# Side-chain requirements of a nanobody against an archaeal DUF3194 protein

The target was a DUF3194 domain-containing protein from an unclassified Candidatus Bathyarchaeota archaeon, possibly represented here by a single domain. The site comprised β-strands and the helices beside them. All structures and binding effects described here were computed, and none was measured.

Target sequence: MEGSDVPRITADIMEEICEIAEKSARRFLLSKIPSNRLRDIDFSINVEGDIPLNVEMELKVTLTRTHAREVLSQVNLEELIDEALKRAFTAVESYLRDRRLGYSL

Starting nanobody: QVQLQESGGGLVQAGGSLRLSCAASERLSNFNSVGWFRQGPGKEREFAAAIYWSGGRTYYADSVKGRFTISRDNDKNTVYLQMNSLKPDDTAVYYCAAIDIFSYTPGRRPSFFDYWGQGTQVTVSS

The predicted pose of the binder on its target:
């Protein structure tokens, strides 16, 4: 039986949104902080709705204890996290626009 | 190992006040953030308030803003939650929680907090 009323935002699209957002945030953070100075990057994303689509993102960065003082002397983690999230939202926006999907960020 | 110990919970009539204390086993400068979560009957654990080490910036959930005040005493390694104008809906187990100084997040999900106390019961009767 073929389905003719498939939602615009499928499970596959939601998975792609999550992947794009996480990859964008991680790529930016790693461009600013060498990977051997990071103990963890914990990215959380929630995608709800369909029209409008609501996307929420949160990020926690943990530095290695050995290198934390040096890293904190060179970067502002609050600003880096804000920029990483902004880039992730922009990447998701571009993805949705390219697929002609309605959204609200 | 980091230990957080809450105290000051109890039974109070609506409209009353309580002050919760969270004594840390280490200097507060070892935490990026210290705050309070609460879990009411049949509800999920939710953020209430936090104080950020750098700059002393404070954050409050909308449900407690204007009634609760978070503060700290660095000499005593203690964070306080002053709760005023208490309502029956404020009845919950209140948990002290902290984020390691080597971690940063603007997020307020329980899973982002590294250390947790055992909780103290606050009951507000009508």

Residues are numbered sequentially along each chain, without an antibody numbering scheme. The binder's CDR3 loop initially lay along the target strand running from Leu59 to Leu63, while Arg57 in CDR2 formed a salt bridge with target Glu78. Each step applied swaps to the current lead, the best design so far, and was judged against it. Swaps lay in CDR3 unless otherwise stated.

## 1. Tyr104Phe and Thr105Val

The predicted effect of Tyr104Phe with Thr105Val was strongly negative. Tyr104 had paired with the backbone of target Val61 and rested on Leu77, Glu78 and Ile81, while Thr105 had hydrogen-bonded to the target's Leu59 backbone and touched Lys60. Each swap removed a hydroxyl, but the variant could not be placed reliably, and neither could be blamed individually.

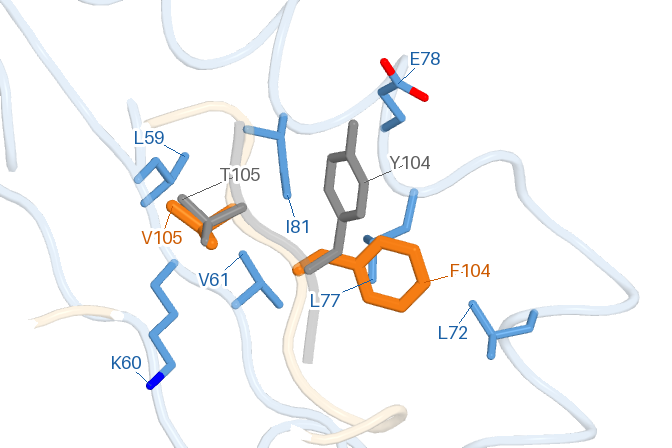
Tyr104Phe and Thr105Val near target Leu59, Lys60, Val61 and Glu78, with old side chains gray, new ones orange and target residues blue. Only one of the repeated predictions is pictured each time, with dashes for its possible hydrogen bonds; the description keeps to bonds found in a majority of the models.

## 2. Ser103Phe and Arg109Tyr

Ser103Phe and Arg109Tyr together were heavily disfavored by the calculation. Ser103 had hydrogen-bonded to target Thr62, and Arg109 to target Ser44 while lying against Glu58. Aromatic rings may have fitted this polar surface poorly, although no dependable binding geometry emerged to confirm it.

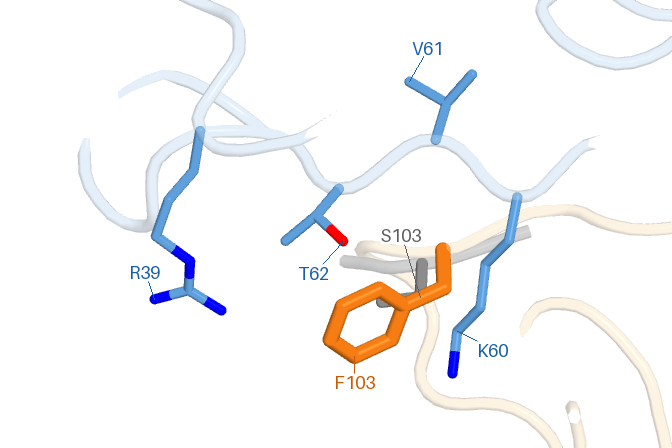
Ser103Phe beside target Lys60, Val61 and Thr62.

## 3. Gly55Ser and Phe112Tyr

Combining Gly55Ser in CDR2 with Phe112Tyr was expected to hurt. Ser55 gained a hydrogen bond to target Glu78, where glycine had made no lasting contact. Tyr112 preserved the contacts with target Glu58 and Lys60 but lost the one with Asp42. An added hydrogen bond thus did not guarantee improvement.

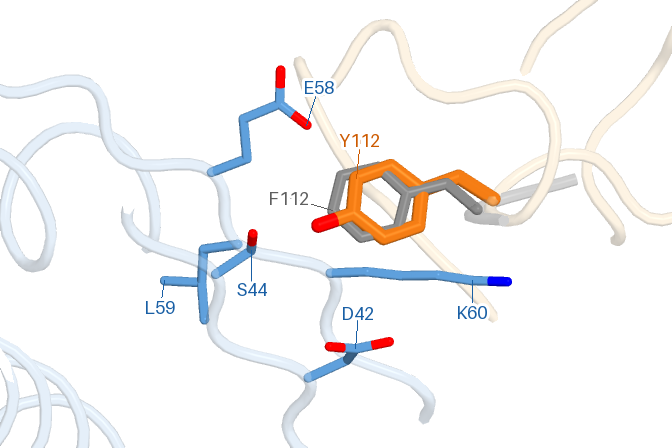
Phe112Tyr among target Asp42, Glu58 and Lys60.

## 4. Pro106Arg

Pro106Arg had a positive predicted effect and became the current lead. Proline had simply rested on target Ile81, whereas arginine formed a salt bridge with Asp82, touched Leu85 and made a backbone hydrogen bond with Leu59. Proline lacks an amide hydrogen, so the swap plausibly supplied both a backbone donor and a complementary charge.

The surrounding loop also adjusted. Thr105 lost its bond to target Leu59, Tyr104 exchanged Ile81 for Leu72, Ser103 reached Lys60, and the Arg108 backbone bonded to Glu58.

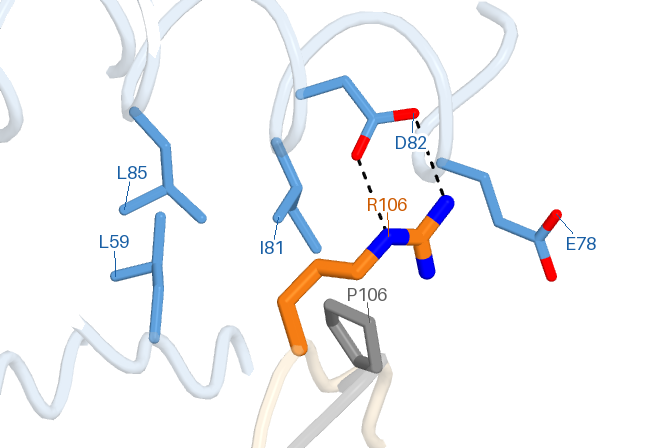
Pro106Arg with target Leu59, Ile81, Asp82 and Leu85.

## 5. Phe102Ile, Gly107Ile and Arg109Tyr

The variant carrying Phe102Ile, Gly107Ile and Arg109Tyr was inferior by the score. Ile102 retained phenylalanine's contacts with target Leu63, Arg65 and Ala68 and added Thr62, while Ile107 found no stable partner. Tyr109 forfeited arginine's hydrogen bond to target Ser44 and the salt bridge it made with Glu58 in the current lead. Backbone bonds from binder residues 106 and 108 also disappeared. These losses apparently outweighed gains such as a salt bridge between Asp100 and target Arg65.

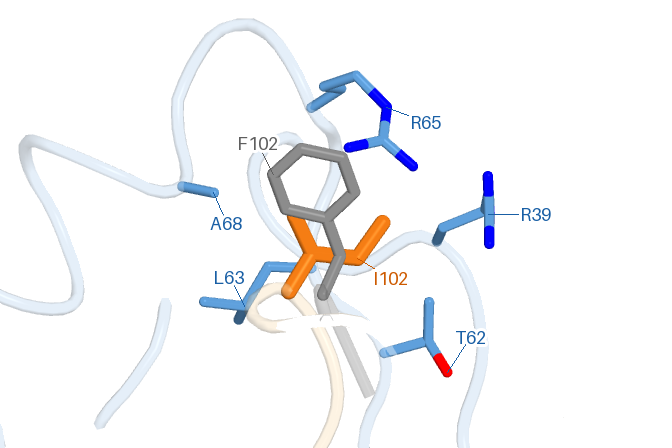
Phe102Ile near target Thr62, Leu63, Arg65 and Ala68.

## 6. Phe102Leu, Thr105Asp and Gly107His

Phe102Leu, Thr105Asp and Gly107His were jointly expected to hurt severely. Phe102 had lain against target Arg65 and Ala68, Thr105 against Lys60, and Gly107 had only grazed Glu58. The new complex was too uncertain to interpret. Repulsion between Asp105 and the target's nearby Glu58, or reduced flexibility without glycine, remained conjectures.

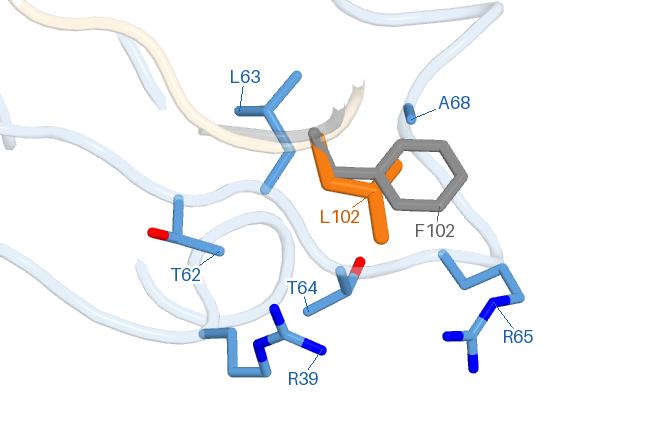
Phe102Leu near target Leu63, Arg65 and Ala68.

## 7. Phe112Asn

The calculation disfavored Phe112Asn on its own. Phenylalanine had covered target Asp42, Glu58, Leu59 and Lys60, whereas asparagine kept only the backbone bond to Lys60. The loop also reverted partway, with Thr105 replacing Arg106 as the partner of target Leu59. A broad ring therefore seemed useful here, probably because even charged residues offer nonpolar carbon atoms to pack against.

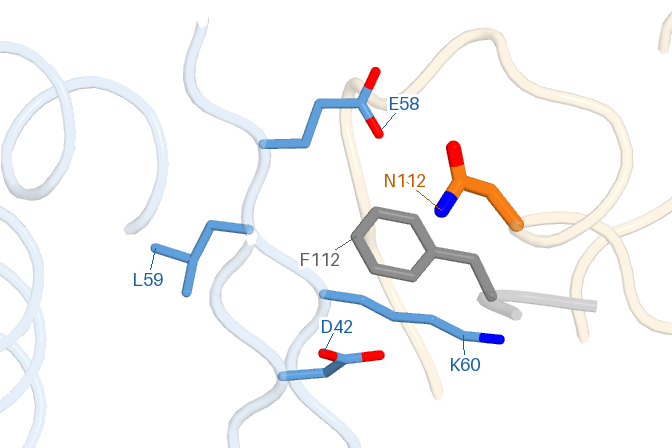
Phe112Asn over target Asp42, Glu58, Leu59 and Lys60.

## 8. Thr105Val and Arg108Ser

Thr105Val paired with Arg108Ser was superior by the score, and both swaps were carried forward. Valine lay against target Lys60 as threonine had, and Ser108 kept the backbone bond to Glu58. Arg109 lost its salt bridge to that glutamate, so the contacts did not explain the gain. Unlike in step 1, the Thr105 hydroxyl was no longer bonded to target Leu59, which may have made it dispensable.

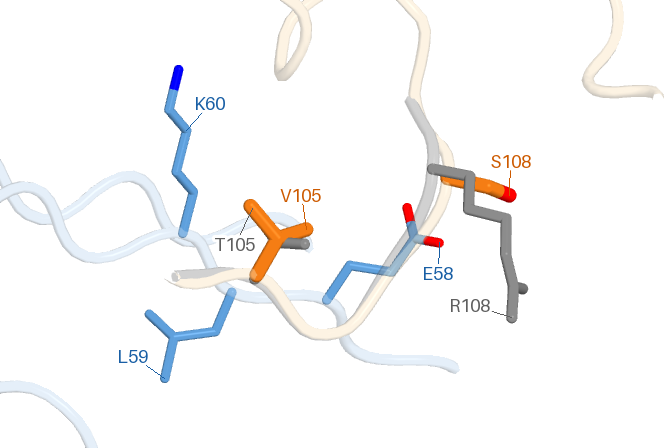
Thr105Val and Arg108Ser beside target Glu58, Leu59 and Lys60.

## 9. Arg106Met

For Arg106Met, the predicted effect was negative. Methionine reproduced arginine's backbone bond to target Leu59 and its packing against Ile81 and Leu85, but could not form the salt bridge with Asp82. With so much else preserved, the comparison suggested that the positive charge itself contributed.

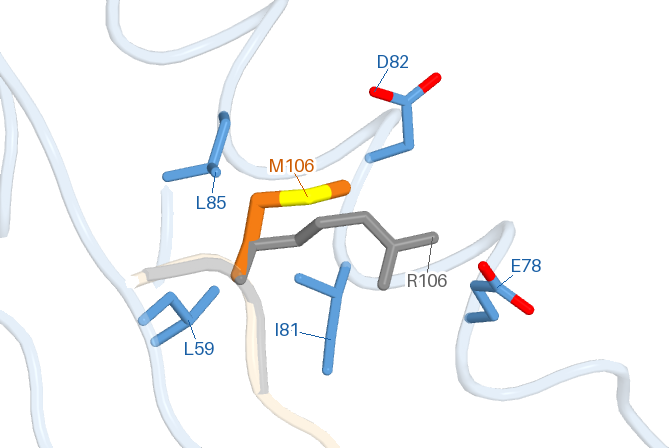
Arg106Met facing target Ile81, Asp82 and Leu85.

## 10. Ser103Gly, Tyr104Gly and Asp114Arg

Ser103Gly, Tyr104Gly and Asp114Arg produced a design far inferior by the score. Gly103 lost the hydrogen bond to target Thr62, and Gly104 kept its backbone pairing with Val61 but no longer packed against Leu72 and Leu77. Arg114 gave up the salt bridge with target Lys60 and sat near the like-charged Arg39. Lost packing, a looser loop and repulsion could all have contributed.

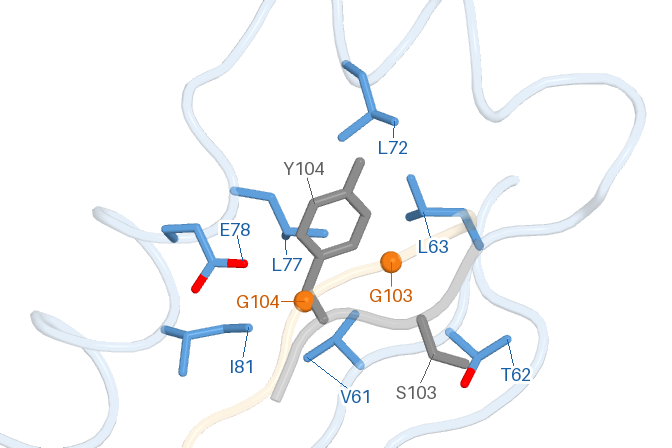
Ser103Gly and Tyr104Gly near target Val61, Thr62, Leu72 and Leu77.

## 11. Asp100Asn, Val105Leu and Phe112Asn

The calculation strongly disfavored the set of Asp100Asn, Val105Leu and Phe112Asn. Binder position 100 had no persistent contact in either form, and Leu105 still touched target Lys60. Asn112 gained a hydrogen bond to target Glu58 but again lost the ring's broad packing. Step 7 made this a likely contributor, though the other swaps may have deepened the decline.

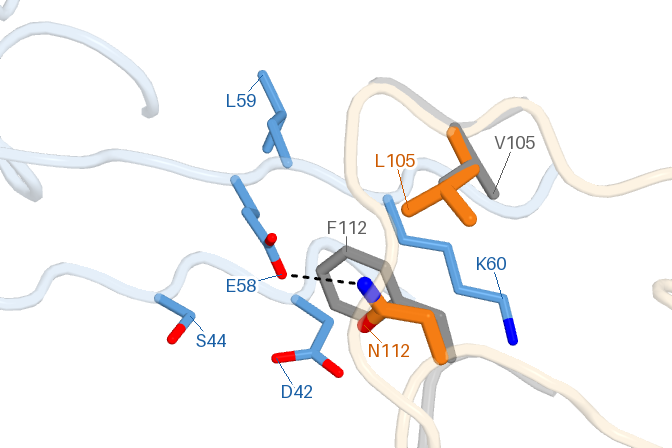
Val105Leu and Phe112Asn near target Asp42, Glu58 and Lys60.

## 12. Tyr104Leu and Phe112Tyr

Tyr104Leu with Phe112Tyr was expected to hurt. Leu104 remained paired with target Val61 and in contact with Leu77, but left Leu72 for Glu78 and Ile81. Tyr112 kept all of phenylalanine's contacts and added hydrogen bonds to the target backbone at Glu58 and Leu59. The contacts offered no clear explanation; leucine may have filled the space less well, or the new hydroxyl may have paid a price for shedding water.

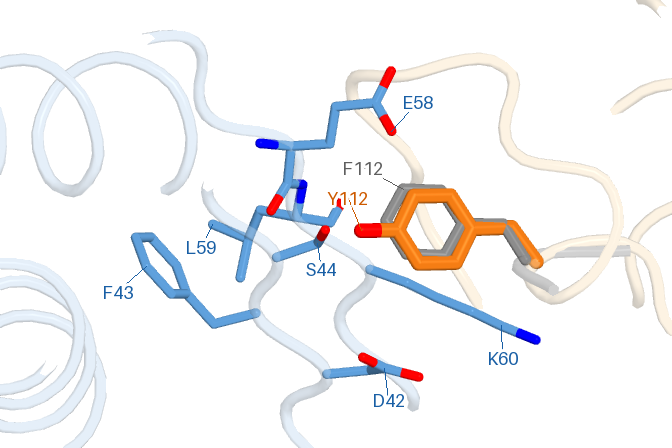
Phe112Tyr with target Asp42, Glu58, Leu59 and Lys60.

## 13. Asn30Ser, Asn32Thr and Phe102Leu

Asn30Ser and Asn32Thr in CDR1, together with Phe102Leu, were favored by the calculation, and all three entered the current lead. Neither CDR1 position engaged the target consistently, before or after. Leu102 maintained the backbone bond to target Leu63 and the contact with Arg65 but lost Ala68. The source of the gain was unclear, although a ring was evidently unnecessary at position 102.

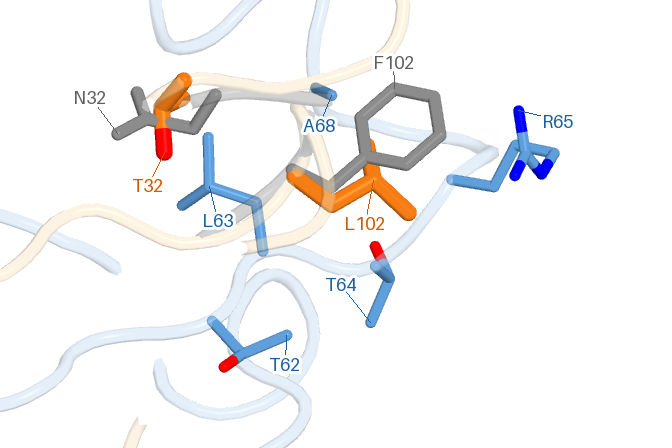
Phe102Leu and Asn32Thr, shown with target Leu63, Arg65 and Ala68.

## 14. Leu102Tyr, Ser103Arg and Phe112Lys

A large negative effect was predicted for Leu102Tyr, Ser103Arg and Phe112Lys. The replaced residues had contacted target Arg65, Thr62 and Lys60, respectively, among others, and no credible arrangement was found for the variant. Binder positions 103 and 112 both bordered target Lys60, so two new positive charges there may have been repelled.

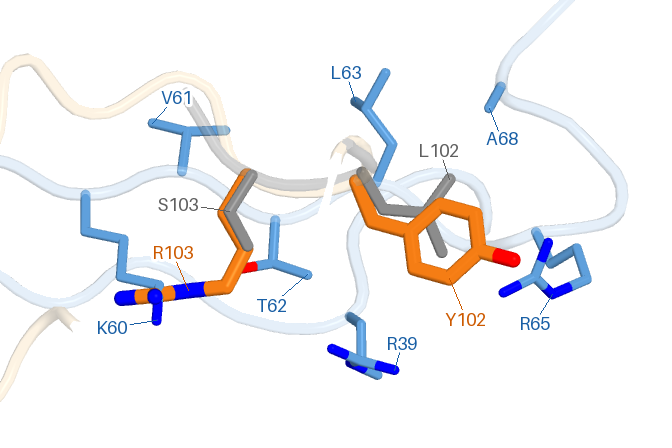
Leu102Tyr and Ser103Arg near target Lys60, Thr62 and Arg65, with the variant laid onto the earlier design's pose.

## 15. Val105Thr

The predicted effect of the reversion Val105Thr was essentially neutral, and valine was retained. Both similarly shaped side chains rested on target Lys60, so the hydroxyl appeared to matter little in this setting. By inference, the gain in step 8 may have owed more to Arg108Ser.

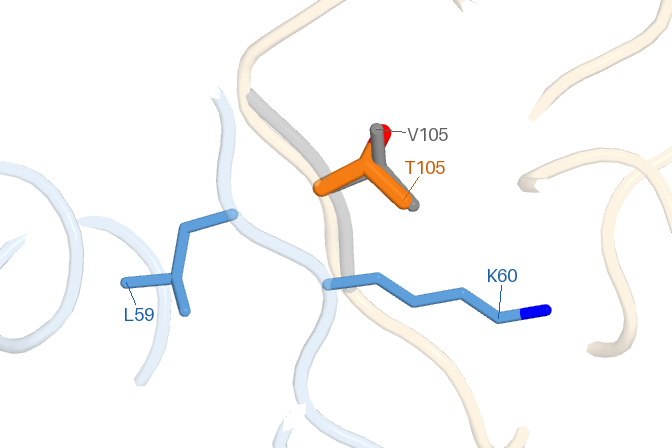
Val105Thr beside target Leu59 and Lys60.

## 16. Ser111Leu

Ser111Leu was expected to hurt substantially. Serine had only brushed target Lys60, whereas Leu111 bonded to Glu58 through its backbone. Ser108 lost its own bond to that residue, Arg106 moved from target Leu85 toward Glu78 and Asp82, and the salt bridge between Arg57 and target Glu78 broke. The bulkier side chain seemed to have shifted the binder's fit well beyond its own position.

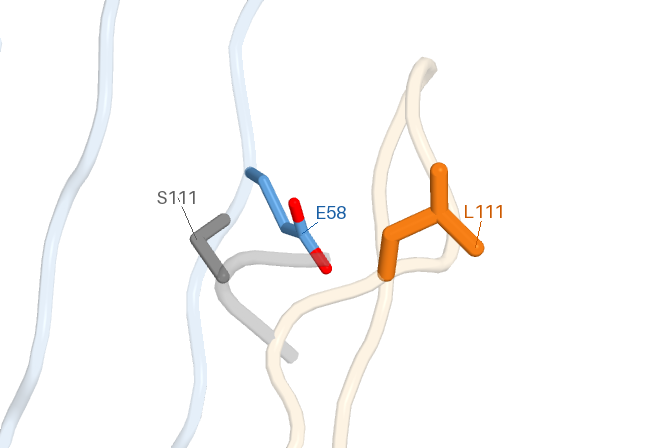
Ser111Leu near target Glu58, with the old binder laid onto the new pose.

## The final design and the target's preferences

The best design came from step 13 and carried Asn30Ser, Asn32Thr, Phe102Leu, Thr105Val, Pro106Arg and Arg108Ser. It was far superior to the starting nanobody by the score, and its interface was predicted with confidence.

Final sequence: QVQLQESGGGLVQAGGSLRLSCAASERLSSFTSVGWFRQGPGKEREFAAAIYWSGGRTYYADSVKGRFTISRDNDKNTVYLQMNSLKPDDTAVYYCAAIDILSYVRGSRPSFFDYWGQGTQVTVSS

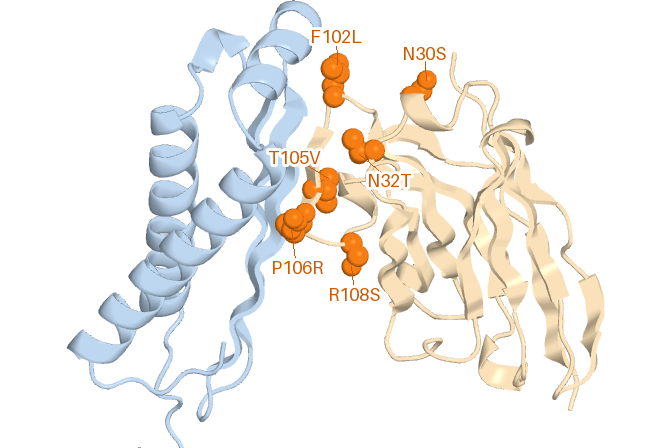
The final complex, with the target pale blue, the binder pale orange and side chains that differ from the start as orange spheres.

The predictions favored a CDR3 whose backbone at positions 102, 104 and 106 paired with target Leu63, Val61 and Leu59. Single swaps gave the clearest support to arginine at 106, opposite target Asp82, a broad ring at 112, and a small residue at 111. Valine and threonine served equally at 105.

Evidence from combined swaps was weaker. It favored leucine at 102, serine at 103 for target Thr62, tyrosine at 104 against the helical leucines, and serine at 108. It also supported keeping Arg109 near target Ser44 and Glu58, and Asp114 opposite Lys60. The salt bridge from Arg57 to target Glu78 persisted in the final design but was never tested directly.

The calculations argued against proline or methionine at 106, asparagine at 112 and leucine at 111. More tentatively, they discouraged bulk at 103 or 107, tyrosine at 112, and positive charge near target Lys60 and Arg39.